# Side-chain swaps in a minibinder for Ap4A hydrolase

The starting design is a 74-residue helical minibinder that sits with its second and third helices against its target, diadenosine tetraphosphate (Ap4A) hydrolase from Fodinicurvataceae. All structures and binding outcomes here come from computation, and none has been measured.

Target sequence: MQPDVEIHPALLKDCHDIGRLRMSRLLLMDEAAWPWLVLVPMRPNKVDWDDLDPMDSYRVCDEIRECSLALKRLYSPIKVNVAALGNQVPQLHIHVIARFEKDPAWPRPVWGVTEKRRYEPHALQQRIAEIERELHSSLGFADRKG

Starting binder: MTIEEVRAKLAPLRALIRAGAISEKSQKKQMFGLLAIAAPHQFDPEWRALLFDMNDVYDEGLVVEEEKKRRGEQ

Structure prediction before any mutation:
Amino acid sequence: MQPDVEIHPALLKDCHDIGRLRMSRLLLMDEAAWPWLVLVPMRPNKVDWDDLDPMDSYRVCDEIRECSLALKRLYSPIKVNVAALGNQVPQLHIHVIARFEKDPAWPRPVWGVTEKRRYEPHALQQRIAEIERELHSSLGFADRKG
Amino acid sequence: MTIEEVRAKLAPLRALIRAGAISEKSQKKQMFGLLAIAAPHQFDPEWRALLFDMNDVYDEGLVVEEEKKRRGEQ
Repeated sequence: MQPDVEIHPALLKDCHDIGRLRMSRLLLMDEAAWPWLVLVPMRPNKVDWDDLDPMDSYRVCDEIRECSLALKRLYSPIKVNVAALGNQVPQLHIHVIARFEKDPAWPRPVWGVTEKRRYEPHALQQRIAEIERELHSSLGFADRKG
Repeated sequence: MTIEEVRAKLAPLRALIRAGAISEKSQKKQMFGLLAIAAPHQFDPEWRALLFDMNDVYDEGLVVEEEKKRRGEQ
């Protein structure tokens, strides 16, 4: 079991913890308008994608793919966006976002939408549980708490 | 290279890593070489399981190397 890497406070403020995959901590952005996952590779001192070595880069890539497939099975989005866009949080994190023709930002990136929609507690619990179940069948989760 | 040949290389590498008997540079080179062989097979269930095993071996190596640095060993 690897040493834990501290997740940047801004990510913890904006996101809910789903669990730990083999390489990444999996978070859910607190934006109810989209099923919006955030993967944080659990390696210290990683800022950009090219800071990951081949073994780590392969593992993260596999996790992104499985997250994208899980979102497609659960929500039938018209598209999934994958982005490592995050200038204000230097810790490497990868967004995986289900997109719909009628979502509030379509066809633009989700960044910059002025009206935020936080999850209601019951809806949050439901979304976390269904994503966890879907990914558990394809990836498995390590301990939820390190 | 067959999956059994990759397993046959991975097992002794894991033993060397656990024993601290291989340099960080050498273990990474060998692991990245095995990755290049295994990754194209990632949708085959047996190869996928092997890729997960390889990830575990790699993590063990990182822990061993962190412990060496903490103790000042080279």

The binder's Phe32, Leu35, Ala39, Leu51 and Tyr58 cover a patch formed by the target's Asp53, Pro54, Met55 and Tyr58. Around it, binder Asn55 hydrogen-bonds to target Arg59, and binder Phe52 rests on target Arg22. Salt bridges link binder Arg48 to target Asp62 and Glu66, binder Asp56 to target Arg22, and binder Asp59 to target Arg43.

Each mutant carries one swap in the binder and is compared with the template, the best design so far.

## The helical face and the target's N-terminus

Problem: In what direction, if any, would Leu35Phe, in helix 2, move predicted binding?

Solution: Sharply downward. Leu35 nestles against the target's Pro54, Met55 and Tyr58, whereas phenylalanine loses Pro54. Binder Gln42 gains a hydrogen bond and packing with target Tyr58, but binder Leu51 comes away from that ring. The broad, flat side chain probably fits poorly and disturbs its neighbours.

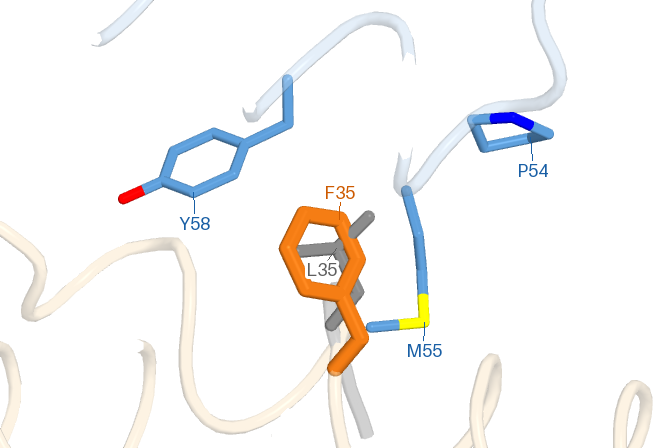
Leu35Phe with target Pro54, Met55 and Tyr58; in close-ups the old side chain is gray, the new one orange and the target's residues blue. The close-ups each come from a single predicted structure, whose polar contacts are dashed; the discussion ignores those that don't recur across predictions.

Problem: Can Asn55Leu, in helix 3, be made without an expected loss of binding?

Solution: No, predicted binding drops steeply. Asn55 lies against target Arg59 and hydrogen-bonds to it, while the leucine mutant cannot be placed reliably on the target. Leucine's side chain offers no hydrogen bond and is bulkier, and either difference could be responsible.

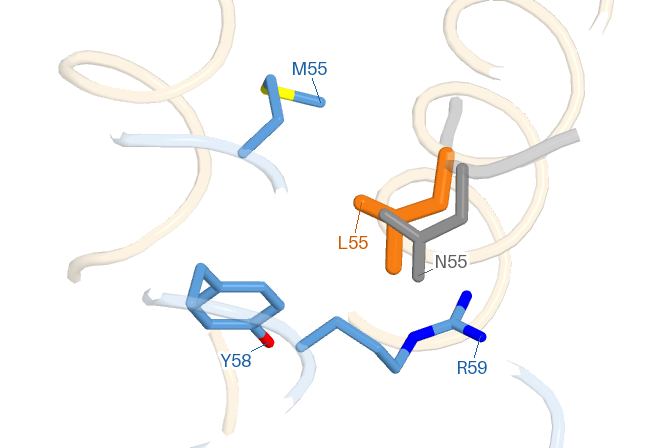
Asn55Leu with target Met55, Tyr58 and Arg59.

Problem: Is the Val63Asn mutant, altered further along helix 3, predicted to be a stronger binder?

Solution: No, it is expected to bind about as well. Valine only grazes target Met1, and asparagine grazes Met1 and Gln2. So light a contact apparently accepts either a polar or a nonpolar side chain. The template is unchanged.

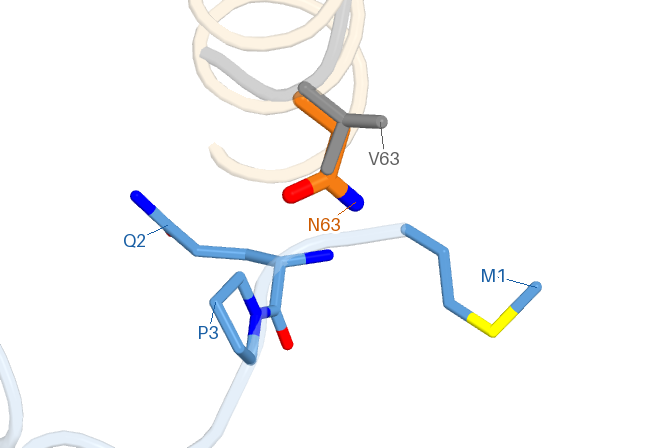
Val63Asn with target Met1, Gln2 and Pro3.

## Around the target's Tyr58

Problem: What happens to modelled binding when helix 3 carries Leu51Trp?

Solution: It probably stays level, so the swap is not kept. Like leucine, tryptophan leans on target Tyr58, and it also reaches target Arg59 and hydrogen-bonds to target Asp62. Binder Phe43 picks up Asp62 too, while binder Arg48 loses its salt bridge to target Glu66. There seems to be room for a large ring, with gains and losses roughly cancelling.

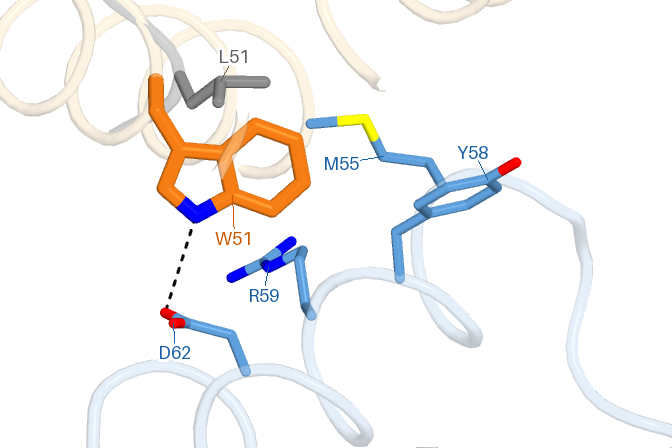
Leu51Trp with target Met55, Tyr58, Arg59 and Asp62.

Problem: What is the computed binding outcome of Leu51Ile?

Solution: A reduction. Isoleucine still meets target Tyr58, binder Gln42 gains packing and a hydrogen bond there, and the backbone of binder Phe52 bonds to target Arg22. These contacts do not explain the loss. Isoleucine branches closer to the backbone than leucine or tryptophan, which may suit the helix or the packing less well.

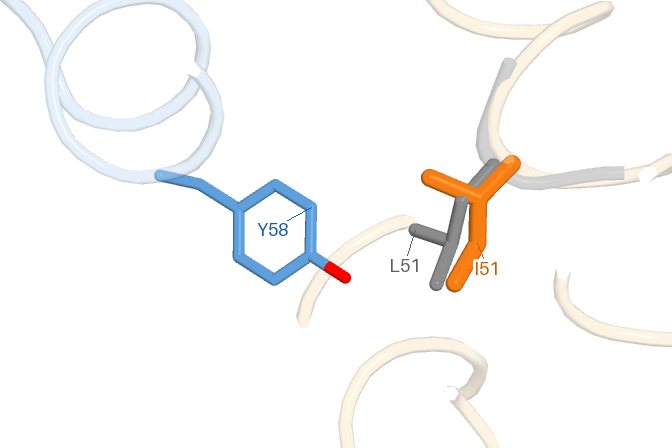
Leu51Ile with target Tyr58.

Problem: Leu35Ile would impair predicted recognition of the target. True?

Solution: True, and severely. Leucine's contacts with target Pro54, Met55 and Tyr58 give way to a complex with no dependable arrangement. Since phenylalanine also fares badly, this position appears to need leucine's particular shape as well as its nonpolar character.

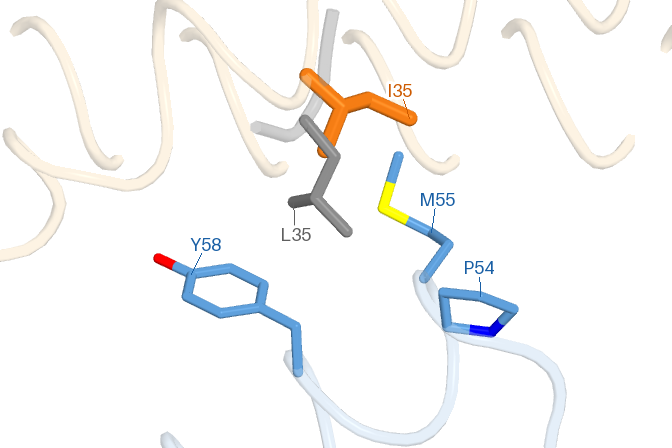
Leu35Ile with target Pro54, Met55 and Tyr58.

Problem: Which way, if at all, would Leu51Ala shift modelled binding?

Solution: Far downward. The mutant has no convincing docked position, and alanine's methyl group is probably too short to replace leucine against target Tyr58. Taken together, the swaps here suggest a need for nonpolar bulk that extends well out from the helix.

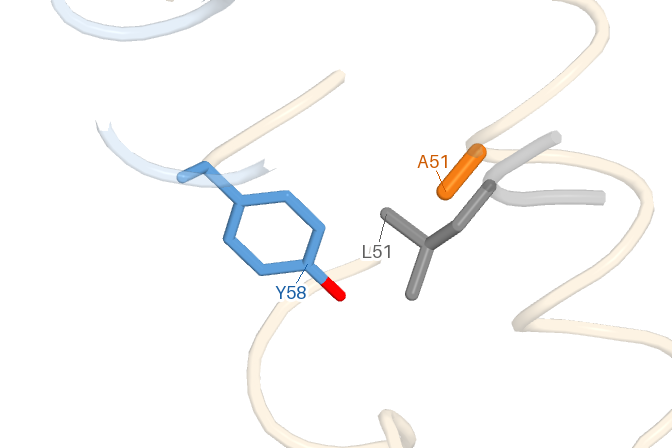
Leu51Ala with target Tyr58.

## Beside the target's Arg22, Asp53 and Met55

Problem: Is Phe52Ile, in helix 3, safe to make as far as predicted binding goes?

Solution: No, binding likely drops. Phenylalanine lies against target Arg22, which isoleucine hardly reaches. An aromatic face can interact favorably with arginine's flat, positively charged tip, and a shorter aliphatic group probably cannot substitute for it.

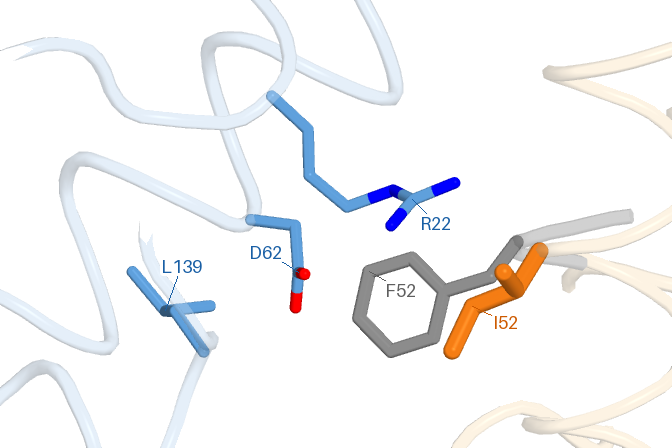
Phe52Ile with target Arg22, Asp62 and Leu139.

Problem: Does Tyr58Asn, in the binder's helix 3, give a stronger binder in the model?

Solution: No, it is predicted to be much weaker. The binder's tyrosine hydrogen-bonds to target Asp53 and presses against both Asp53 and Met55. With asparagine, the placement of the binder becomes uncertain. Asparagine can form hydrogen bonds, but it presumably lacks the reach and surface needed here.

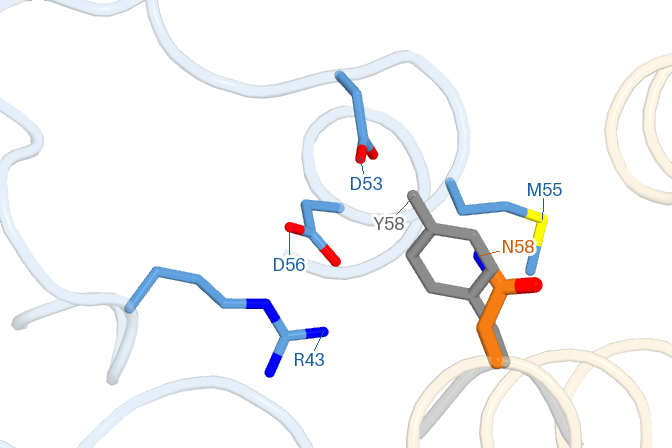
Tyr58Asn, laid onto the template's pose, with target Arg43, Asp53, Met55 and Asp56.

Problem: What happens to computed binding when helix 2 carries Met31Leu?

Solution: It probably deteriorates. Both side chains merely brush target Met55. Elsewhere, binder Gln42 gains a hydrogen bond to target Tyr58 and binder Arg48 lets go of target Glu66. That salt bridge also disappears in Leu51Trp with no net cost, so the contacts leave the cause unclear.

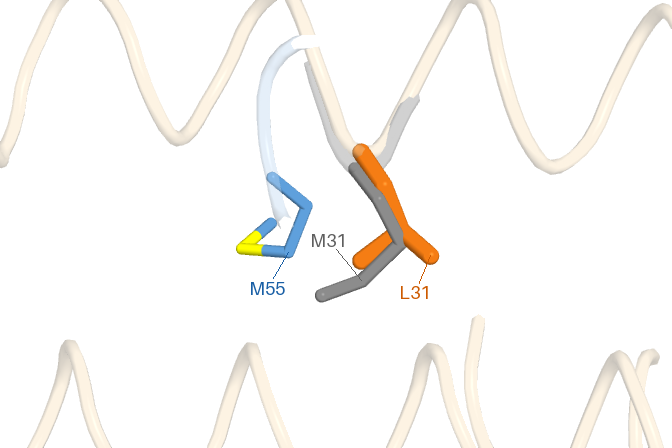
Met31Leu with target Met55.

Problem: What binding outcome is predicted for Phe52Arg?

Solution: A large reduction. The ring that rests on target Arg22 is replaced by a positive charge close to that arginine's own. Repulsion on top of lost packing would explain why this swap costs more than isoleucine does.

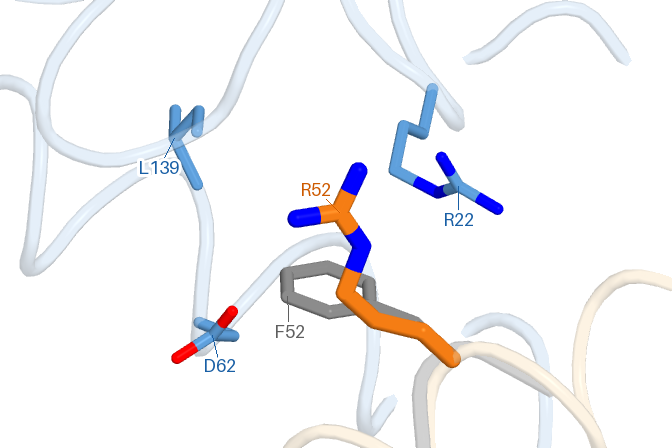
Phe52Arg with target Arg22, Asp62 and Leu139.

## Helix 3 and the target's charged residues

Problem: Asn55Gly would impair modelled recognition of the target. True?

Solution: Not true; recognition is predicted to improve, and this mutant becomes the template. Glycine gives up the hydrogen bond to target Arg59 and scarcely touches that residue. However, binder Asp59 now meets target Pro3, binder Val63 settles on target Met1, and binder Gln42 hydrogen-bonds to target Tyr58.

Glycine usually destabilizes a helix, but removing the side chain here may let the surfaces fit more closely. In hindsight, leucine's trouble at this position is more likely its bulk than the missing hydrogen bond.

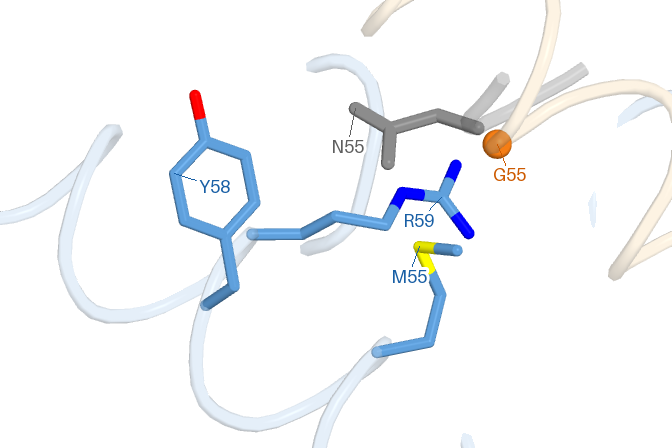
Asn55Gly with target Met55, Tyr58 and Arg59.

Problem: In what direction, if any, would Arg48Lys move the new template's predicted binding?

Solution: In neither; it stays about level, and arginine is retained. Arginine pairs with target Asp62 and Glu66, while lysine pairs only with Asp62. A positive charge beside Asp62 seems sufficient, with the Glu66 bridge adding little.

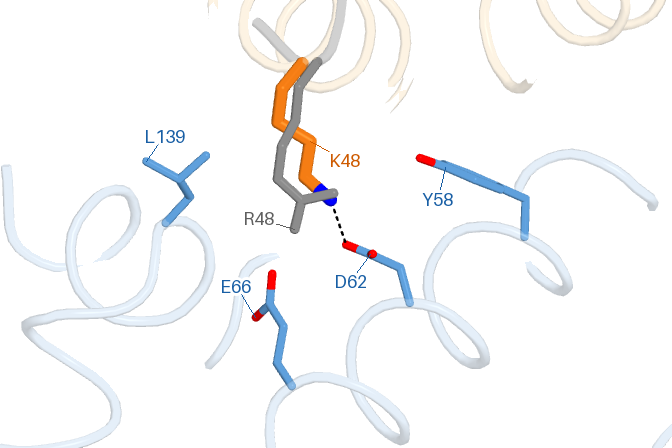
Arg48Lys with target Tyr58, Asp62, Glu66 and Leu139.

Problem: Can Phe52Glu be introduced without an expected cost to binding?

Solution: No, binding is predicted to fall. Glutamate keeps contact with target Arg22 and adds a salt bridge, yet the binder's contacts with target Pro3 and Met1 vanish. Binder Gln42 also trades its hydrogen bond to target Tyr58 for simple packing. An opposite charge apparently does not make up for the ring, which outperforms isoleucine and arginine too.

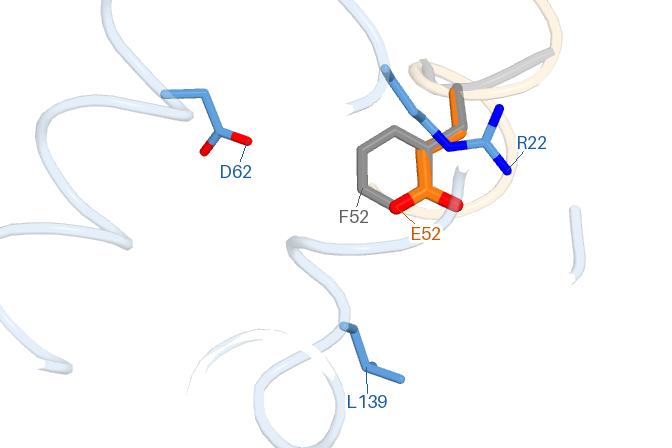
Phe52Glu with target Arg22, Asp62 and Leu139.

## The patch at the target's Met55 and Tyr58

Problem: Is the binder's Tyr58Val mutant predicted to hold the target more tightly?

Solution: No, its modelled binding is far weaker. Valine still touches target Met55 but loses tyrosine's packing and hydrogen bond with target Asp53. Binder Phe32 also parts from both residues, and a new salt bridge from binder Lys28 to Asp53 does not compensate. Together with the asparagine result, this suggests that the site needs tyrosine's long ring, perhaps with its hydroxyl.

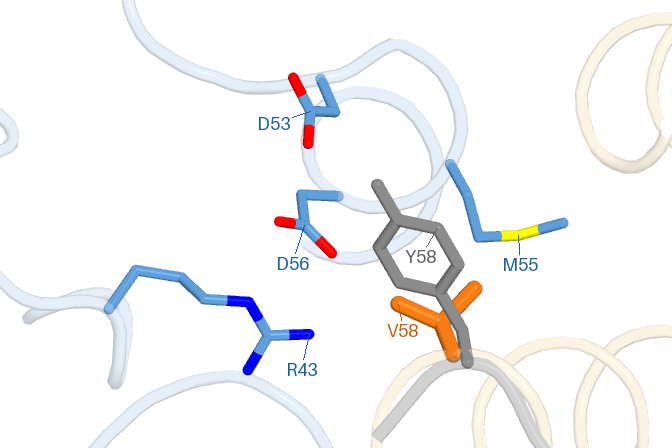
Tyr58Val with target Arg43, Asp53, Met55 and Asp56.

Problem: What happens to predicted binding when helix 3 carries Met54Asn?

Solution: It probably deteriorates a great deal. The binder's Met54 lies against the target's Met55, and the asparagine mutant yields no trustworthy complex. A short polar amide is likely a poor partner for that nonpolar side chain, and it may also unsettle the binder's own packing.

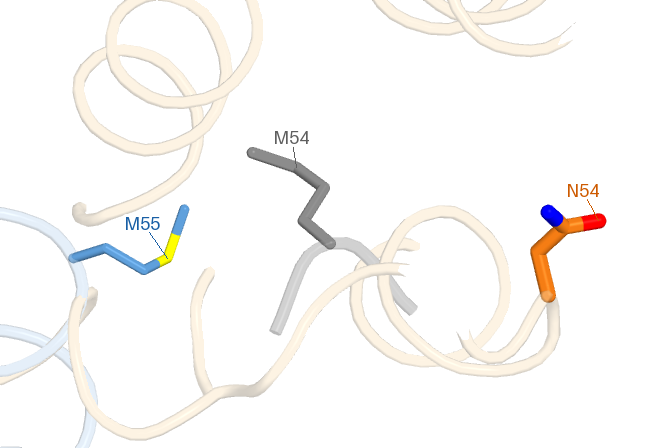
Met54Asn, laid onto the template's pose, with target Met55.

Problem: What is the modelled binding outcome of Ala39Ile, in helix 2?

Solution: An improvement, and the swap is carried forward. Both residues touch target Tyr58, but isoleucine's larger nonpolar surface probably covers the ring more fully. Binder Gln42 loses its hydrogen bond to that tyrosine. Since the bond also appears in several less successful mutants, it seems a poor guide to predicted binding.

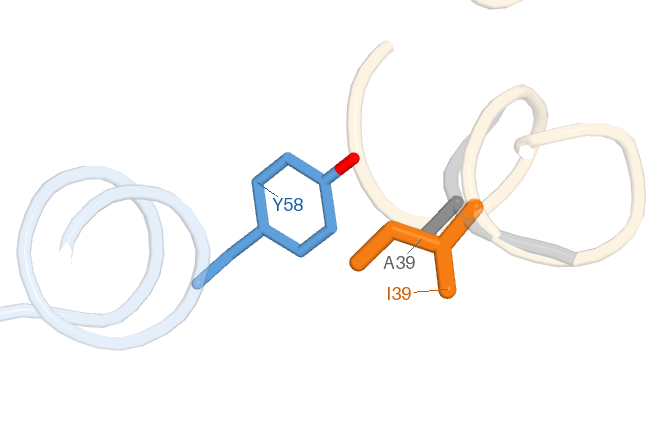
Ala39Ile with target Tyr58.

## What the target wants from a binder

The best design combines Asn55Gly and Ala39Ile. It is predicted to bind far better than the starting design, and its interface is modelled with confidence.

Final binder: MTIEEVRAKLAPLRALIRAGAISEKSQKKQMFGLLAIAIPHQFDPEWRALLFDMGDVYDEGLVVEEEKKRRGEQ

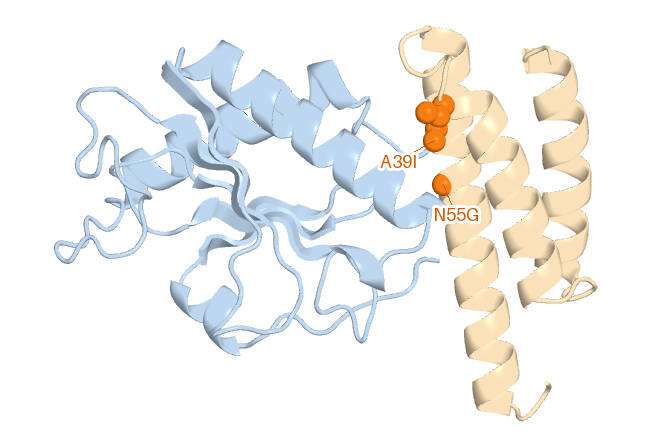
The whole final complex, with the target in pale blue, the binder in pale orange and the side chains that differ from the start as orange spheres.

The predictions favor close, largely nonpolar packing over the target's Pro54, Met55 and Tyr58. On the binder, that means leucine at 35, isoleucine over alanine at 39, leucine or tryptophan at 51, and methionine at 31 and 54. They also favor tyrosine at binder position 58, reaching target Asp53, and phenylalanine at 52, which in the final design lies against target Arg22 and Leu139. Glycine is preferred at binder position 55, opposite target Arg59.

At the edges, arginine or lysine serves at binder position 48 beside target Asp62, and position 63 tolerates asparagine in the starting design. The binder's Asp56 and Asp59 complement the target's Arg22, Arg43 and Arg59, though no mutant tests them, nor Phe32, Phe43 or Leu62.

The predictions argue against small side chains at binder positions 51, 54 and 58, isoleucine at 35 or 51, phenylalanine at 35, bulk at 55, and above all at 52 a positive charge facing target Arg22. An added hydrogen bond or salt bridge is no reason to expect better binding if it comes at the cost of a well-fitted side chain.